A glutamine on a helix of nitrogen regulatory protein P-II, from Maricaulaceae, sits where both chains of this antibody Fv meet their target, with a tryptophan from each chain against it. Every structure and outcome here is a computer prediction, and none has been measured.

Target: MARTVRKKLIAIVETPHLKRLIDLFRQCGVTGFTVLEGREGSGLGGDWTREDVLDATEMKVVLSVMKPETAEKVFELAEPFFARYPGIIYAHDVEVVRGERF

Starting Fv: VH: QVQLVQSGAEVKKPGASVKVSCKAFGYTFTSYFIHWVRQAPGQGLEWVGWIFARSGVTNYAQKFQGRVTMTRDTSISTAYMELSRLRSDDTAVYYCARSLDEYGPVYGMAYWGQGTMVTVSS VL: DIQMTQSPSSVSASVGDRVTIACRASQSIDDNLNWYQQRPGKAPQLLIYAASNLHSGVPSRFSGSGSGTDFTLTINSLQPEDFATYYCQQDYSAPWTFGGGTKLEIK

Backbone model:
């Protein structure tokens, strides 16, 4: 069973902008992702929780594993996205089983 | 007003390459995607790929991977599509088109060039 | 690749008629569906984006509906200038794909 190096991308985005970010992933060739709910967070603009905010300010976490060249496309397109909208995106190397799926 | 002006018609032999230009006017070139779409005579539309003008990042339809190269020159607001190893079935009108959405290749291709006829014949 | 199937391939109608053109995707594409009009010898023009949003300058007699796999373009009160070929196109995932087109002829 071979292990393959890939990029794991993590994006944190406001709920109203989630669809646009997911569309961006698909346009770059991302084949799969998982969205997690944010429970609470803190940043330069202050603290937030699900209990204290409307959906428009609630954050989602998007996880995806992809080939390095796909991640490069995503980062290039994500830079102007996160210049407009609050959030962050980052990546690190991971090893995966069944690398052809990613 | 937004305008895309393409280079003139080309006649090529099989095996040659063609490079079509698309000069943009009336908007911030680096904020948008440029798509390339072709239409063979009497046929429908076929997407070739897009380029993000800001970064030069591209995405090609698998059918053209290895034969197409999309570039741009931001200093003259111009996008280019080069197709190599031409075949007779590459005969088509090639269009450039700007995305509707700023910083995304979605919500349609809102503004189109006039088209460039590329004829491949022996 | 996501296949887009348009029907009918052609339709003949009279000025004032209501015309409906169907487009089906081979998988769910949410609302990532655009409609274009192409007059003979001209570049395509965007009519509808994101399934139902009218592009600026497009007459209100055009409307789009649907989500998932089944979409429609409706032209209310057909006008002589609506003679053209209509294409649907998905932008859900690459490669972007078009329907085969529907040629609208005014009788």
């Amino acid at each position: 069973m071979a292990r393959t190096v890939r990029k794991k991308l993590i994006a944190i985005v406001e709920t109203p902008h989630l669809k646009r970010l997911i569309d961006l992933f698909r346009q770059c060739g991302v084949t799969g992702f998982t969205v997690l709910e944010g429970r609470e967070g803190s940043g330069l603009g202050g603290d937030w929780t699900r209990e204290d905010v409307l959906d428009a300010t609630e954050m989602k976490v998007v996880l995806s594993v992809m080939k390095p060249e796909t991640a490069e496309k995503v980062f290039e397109l994500a830079e102007p996205f996160f210049a407009r909208y609050p959030g962050i995106i980052y990546a690190h190397d991971v090893e995966v089983v069944r690398g052809e799926r990613f | 007003q937004v305008q895309l002006v393409q280079s003139g018609a080309e006649v090529k032999k099989p095996g040659a390459s063609v490079k079509v230009s698309c000069k943009a006017f009336g908007y911030t070139f680096t904020s948008y995607f440029i798509h390339w779409v072709r239409q063979a005579p009497g046929q429908g539309l076929e997407w070739v790929g897009w380029i993000f003008a800001r970064s030069g990042v591209t995405n090609y339809a698998q059918k053209f991977q290895g034969r197409v190269t999309m570039t741009r020159d931001t200093s003259i607001s111009t996008a280019y599509m080069e197709l190599s190893r031409l075949r007779s079935d590459d005969t088509a009108v090639y269009y450039c088109a700007r995305s509707l959405d700023e910083y995304g290749p979605v919500y349609g291709m809102a503004y189109w060039g006039q088209g460039t006829m590329v004829t491949v014949s022996s | 690749d996501i296949q887009m199937t348009q029907s009918p391939s052609s339709v003949s109608a009279s000025v004032g008629d209501r015309v409906t053109i169907a487009c089906r995707a081979s998988q769910s594409i949410d609302d990532n569906l655009n409609w274009y009009q192409q007059r003979p010898g001209k570049a395509p023009q965007l009519l509808i984006y994101a399934a139902s949003n009218l592009h600026s300058g497009v007459p209100s007699r055009f409307s789009g509906s649907g989500s998932g796999t089944d979409f429609t373009l409706t032209i209310n009160s057909l006008q002589p200038e609506d003679f053209a070929t209509y294409y649907c196109q998905q932008d859900y995932s690459a490669p972007w794909t078009f329907g085969g087109g529907t040629k609208l002829e005014i009788k």

H: and L: mark the binder's heavy and light chains, each numbered sequentially. Unprefixed residues, such as that glutamine, Q27, are the target's. Each variant is made from and compared with the baseline, the best design so far.

Q: If H:F52I were the only difference from the baseline, would predicted binding remain the same?

A: No, it would decrease. H:F52, in CDR-H2, rests against L77 and P80. The isoleucine variant cannot be placed reliably, so a need for the broad aromatic ring is only an inference. H:F52 stays.

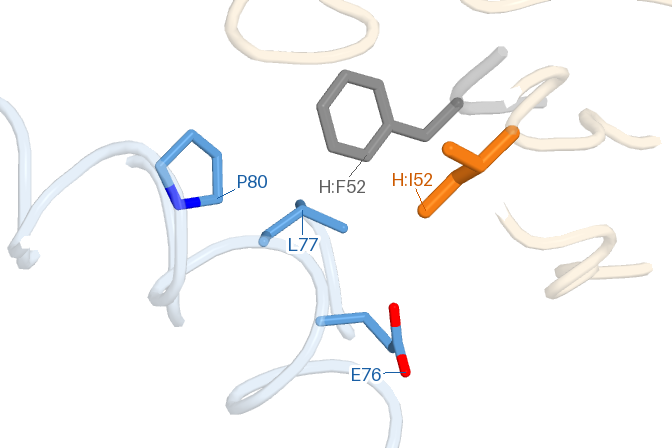
H:F52I, with the old side chain gray, the new one orange, and target residues E76, L77 and P80 blue. Throughout, dashed lines are the polar contacts of just the one model drawn; the text goes by what most predictions agree on, which may be fewer bonds.

Q: Is H:W50T predicted to be deleterious to binding?

A: Yes, deleterious. H:W50, also in CDR-H2, spans Q27 and L77. Threonine is probably too small to cover both, though its modelled position is uncertain. The tryptophan is kept.

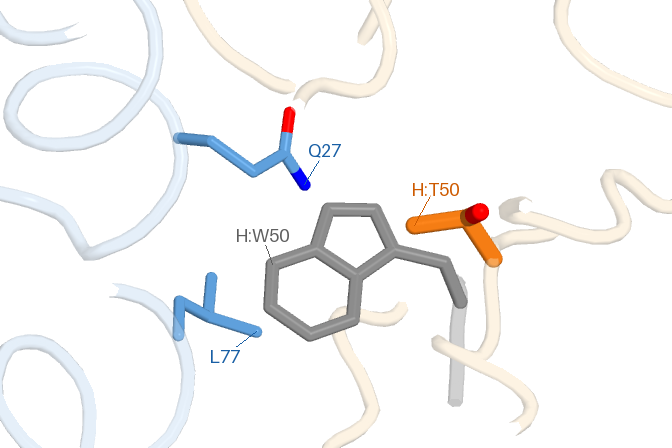
H:W50T beside target residues Q27 and L77.

Q: Does H:R54W favour or disfavour predicted binding?

A: It does neither. This CDR-H2 position trades a salt bridge with E79 for packing on P80. The two may be of similar worth, and the baseline stands.

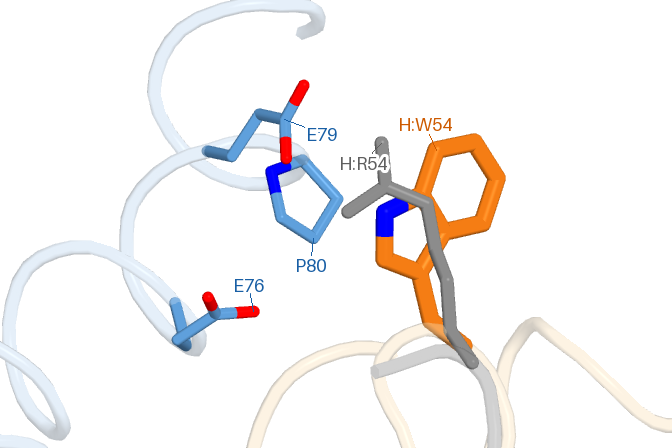
H:R54W with E76, E79 and P80.

Q: Would H:Y103T be expected to make the Fv bind any differently from the baseline?

A: Yes, more strongly. In CDR-H3, tyrosine lies against P80 and R84, whereas threonine hydrogen-bonds to R20 and packs against F81 and Y85. Elsewhere H:E102 reaches P80 and H:Y107 bonds to K19, although H:N59 loses its bond to the Q27 backbone. The smaller residue may let the loop settle better. This becomes the baseline.

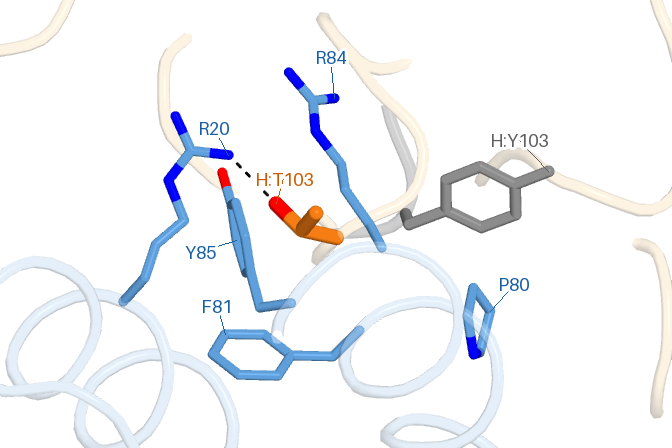
H:Y103T among R20, P80, F81, R84 and Y85.

Q: Suppose H:T103G were present. Would the Fv be a poorer predicted binder?

A: Yes, a poorer one. Glycine gives up the contacts with R20, F81 and Y85 and only grazes L24 and R84. The salt bridges from H:R54 to E79 and H:E102 to R84 also go. A side chain here seems to anchor the loop, and H:T103 remains.

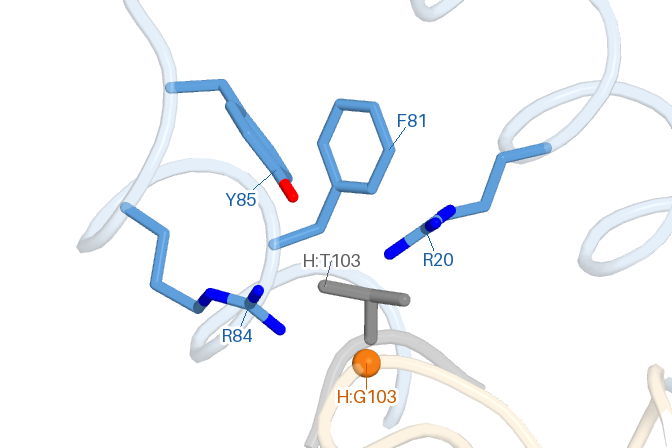
H:T103G with R20, F81, R84 and Y85.

Q: If H:V106N were the only change, would computed binding stay the same?

A: No, it would increase. Both residues pack on Q27 from CDR-H3, so the local contact does not explain the gain. Nearby, L:N32 acquires a hydrogen bond to D23 while H:Y107 loses one to K19. H:N106 is carried forward.

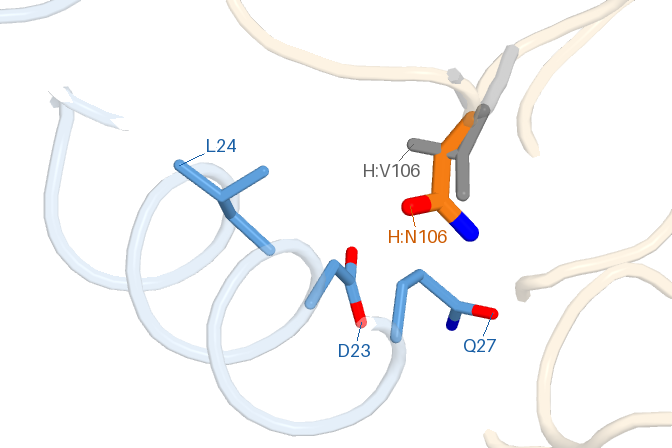
H:V106N near D23, L24 and Q27.

Q: Is the combination of H:E102D, H:T103D and H:P105F deleterious to predicted binding?

A: Yes, and it is set aside. The shorter H:D102 loses its salt bridge to R84, and H:D103 scarcely reaches the target. H:F105 takes over R20, F81 and Y85, leaving the proline's contact with Q27 behind. Salt bridges from H:D101 to R20 and H:R54 to E79 also disappear. No single substitution can be blamed.

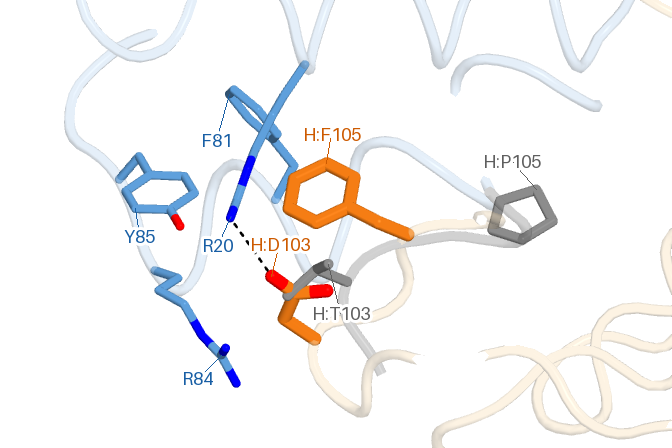
H:T103D and H:P105F near R20, F81, R84 and Y85, with the old binder laid onto the new pose.

Q: Does L:N32Y favour or disfavour modelled binding?

A: It disfavours binding. In CDR-L1, asparagine hydrogen-bonds to K19 and D23, while tyrosine only packs against them. H:N106 also trades its packing on Q27 for bonds to R20 and D23. In this setting, the ring apparently fails to repay the lost contacts. The baseline holds.

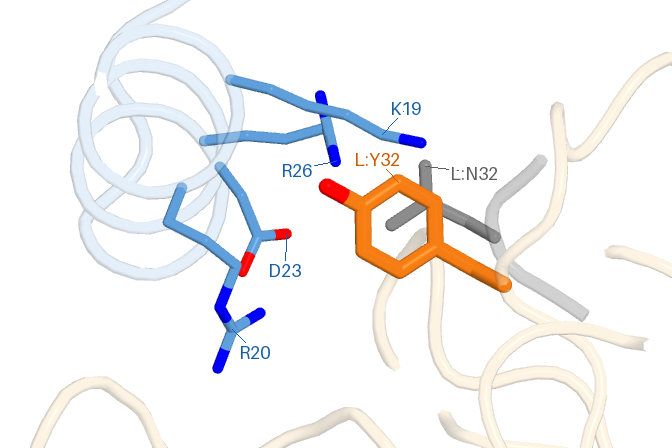
L:N32Y facing K19, R20, D23 and R26.

Q: Would H:T103V be expected to leave the Fv binding any differently?

A: No, essentially no differently. Valine loses the hydrogen bond to R20 but packs against R20, F81, R84 and Y85. Its shape resembles threonine's, suggesting that filling this space matters more than the hydroxyl. H:T103 is retained.

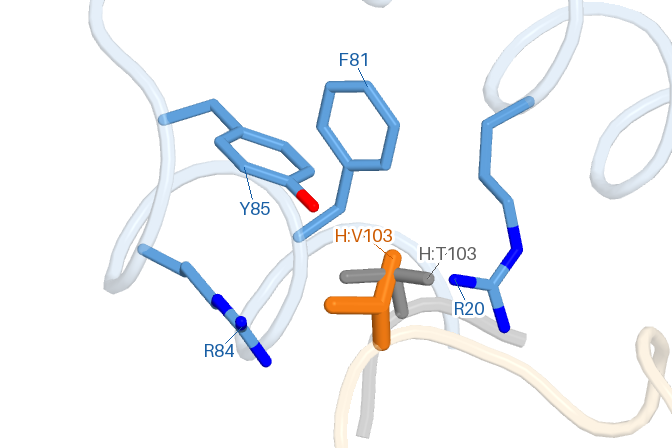
H:T103V among R20, F81, R84 and Y85.

Q: Suppose H:Y107G were present. Would predicted binding be poorer?

A: No, about as good as before. This CDR-H3 tyrosine lies on R20 and D23 and hydrogen-bonds to D23, while glycine merely brushes R20. New bonds from H:N106 to R20 may compensate. The baseline keeps tyrosine.

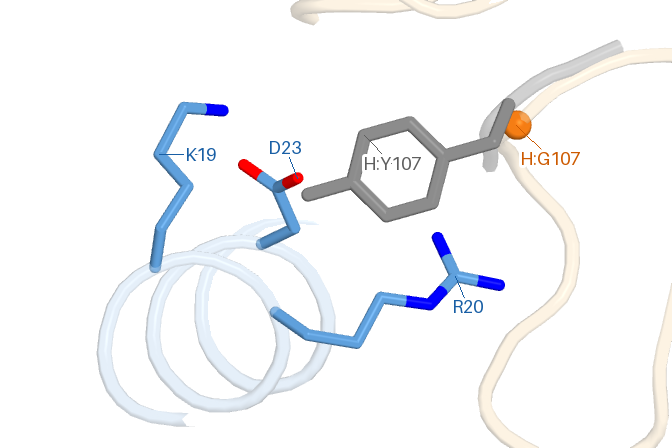
H:Y107G beside K19, R20 and D23.

Q: If H:S31A, H:E102L and H:Y107E were the only differences, would predicted binding remain the same?

A: No, it would fall sharply. H:A31, in CDR-H1, loses a faint touch on P80. H:L102 cannot form the salt bridge with R84, and H:E107 keeps R20 but loses D23. An acid near D23 may be unwelcome, though the effects cannot be separated. None is kept.

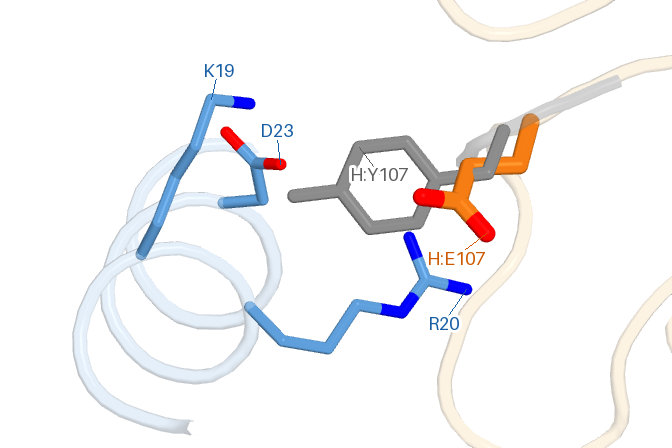
H:Y107E with K19, R20 and D23.

Q: Are H:D101E, L:N32Y and L:W96R together deleterious to computed binding?

A: Yes, severely. H:E101 preserves the salt bridge with R20, and L:Y32 bonds to D23 but only packs on K19. In CDR-L3, L:R96 keeps the hydrogen bond to Q27 without tryptophan's packing, while H:Y107 lets go of D23. These losses may add up, but do not clearly explain so large a drop. The baseline is unchanged.

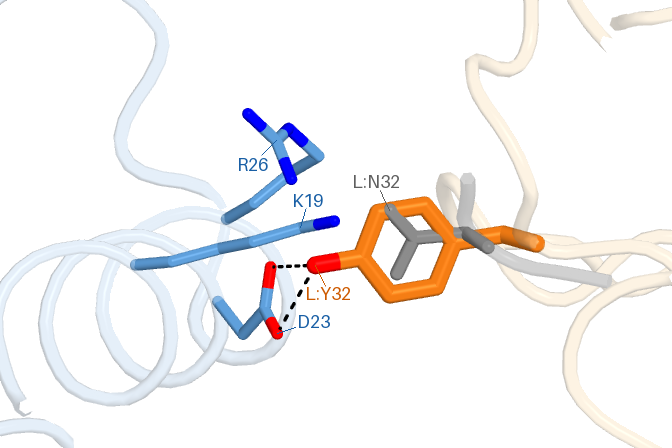
L:N32Y near K19, D23 and R26.

Q: Does combining H:R54K, H:N106V and L:W96R favour or disfavour predicted binding?

A: It strongly disfavours binding. Lysine maintains the salt bridge with E79, valine packs on D23 and Q27, and arginine again bonds to Q27 without packing. CDR-H3 loses packing from H:E102 on P80, H:T103 on F81 and H:Y107 on D23, which suggests a looser fit. The variant is dropped.

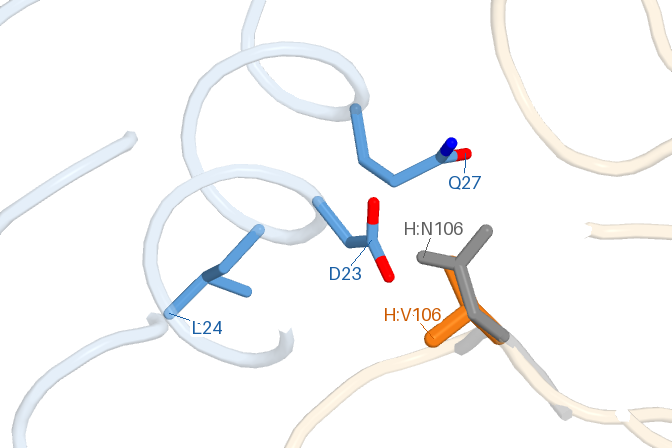
H:N106V beside D23, L24 and Q27.

Q: Would H:G104Y, H:N106V and L:N32Y together be expected to make the Fv bind any differently?

A: Yes, more strongly. Where glycine hardly reaches L24, H:Y104 lies against R20 and D23 and hydrogen-bonds to D23. H:V106 packs on D23 as well as Q27, and L:Y32 bonds to K19, D23 and now R26. H:T103 gives up R20 and F81, while the H:E102 backbone bonds to R20.

L:N32Y alone lowers predicted binding, and valine trails asparagine at H:106 in the earlier comparison, so these residues probably depend on their neighbours. All three enter the baseline.

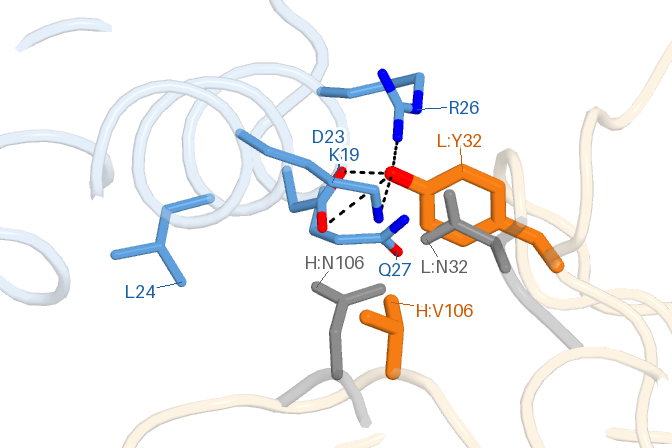
L:N32Y and H:N106V with K19, D23, L24, R26 and Q27.

Q: Suppose H:F33W, H:T58D and L:Y32E were present. Would the Fv be a poorer predicted binder?

A: Yes, a far poorer one. H:W33, in CDR-H1, still packs on L77, and H:D58, in CDR-H2, keeps the backbone bond to K73. L:E32 forms salt bridges with K19 and R26 but brings negative charge close to D23. Repulsion may outweigh those bridges, although the other substitutions could contribute. The baseline stands.

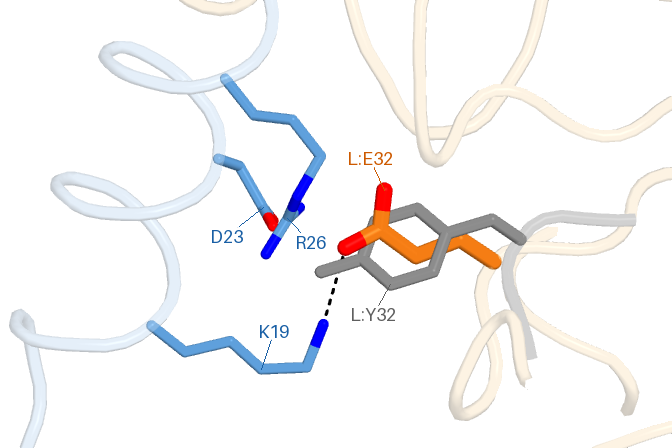
L:Y32E facing K19, D23 and R26.

Q: If H:T103Y, L:A94P and L:W96R were the only changes, would modelled binding remain the same?

A: No, it would increase. H:Y103 packs on P80, as threonine does in this baseline. In CDR-L3, L:P94 meets Q27 where alanine has no steady contact, and L:R96 retains the hydrogen bond to Q27. Proline may replace the packing lost with tryptophan, but no variant isolates that effect. All three are carried forward.

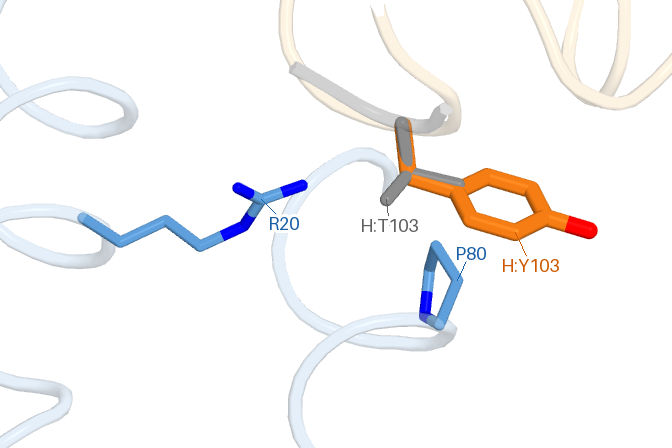
H:T103Y with R20 and P80.

Q: Is H:Y103F deleterious to predicted binding?

A: No, it is neutral. Either ring rests on P80, so the hydroxyl appears dispensable. H:Y103 stays.

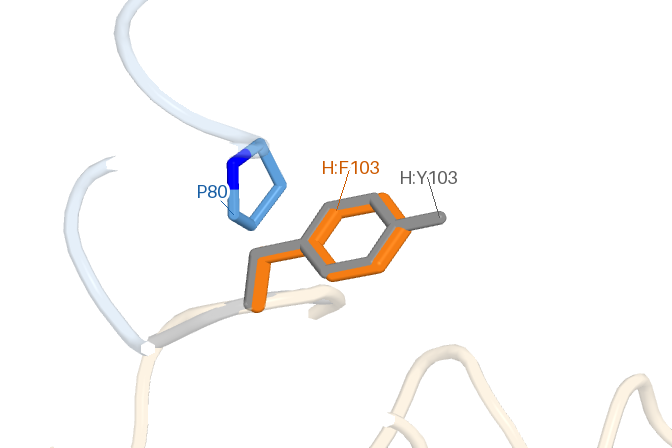
H:Y103F beside P80.

The best design overall carries H:G104Y, L:N32Y, L:A94P and L:W96R, with H:Y103 and H:V106 back as they began. It is predicted to bind far better than the start, through a confidently modelled interface.

Final Fv: VH: QVQLVQSGAEVKKPGASVKVSCKAFGYTFTSYFIHWVRQAPGQGLEWVGWIFARSGVTNYAQKFQGRVTMTRDTSISTAYMELSRLRSDDTAVYYCARSLDEYYPVYGMAYWGQGTMVTVSS VL: DIQMTQSPSSVSASVGDRVTIACRASQSIDDYLNWYQQRPGKAPQLLIYAASNLHSGVPSRFSGSGSGTDFTLTINSLQPEDFATYYCQQDYSPPRTFGGGTKLEIK

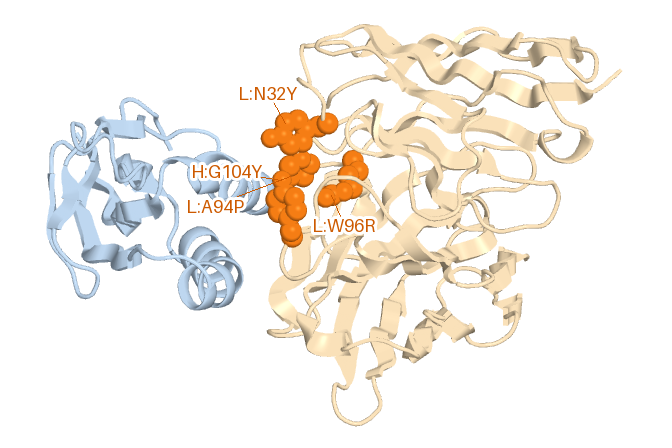
The final complex, with the target pale blue, the binder pale orange and side chains that differ from the start as orange spheres.

The predictions favour aromatic cover over L77 and P80, supplied by H:F33, H:W50 and H:F52, and smaller residues at H:50 or H:52 fare worse. Q27 appears to want both packing and hydrogen bonds, which L:W96 offers alone and L:P94 and L:R96 offer together. Along K19, R20 and D23, the favoured arrangement is H:Y104 and L:Y32 with H:V106, combining ring surfaces with uncharged hydrogen-bonding groups, while acidic H:D101 pairs with R20.

H:103 depends on its setting: threonine or valine suits it beside H:G104, whereas tyrosine or phenylalanine serves in the final loop. H:54 tolerates tryptophan and H:107 glycine. The predictions argue against glycine at H:103 and tyrosine at L:32 without its partners. Less certainly, since the evidence comes from combined substitutions, they also argue against replacing H:E102, placing acids near D23, or using L:R96 without L:P94.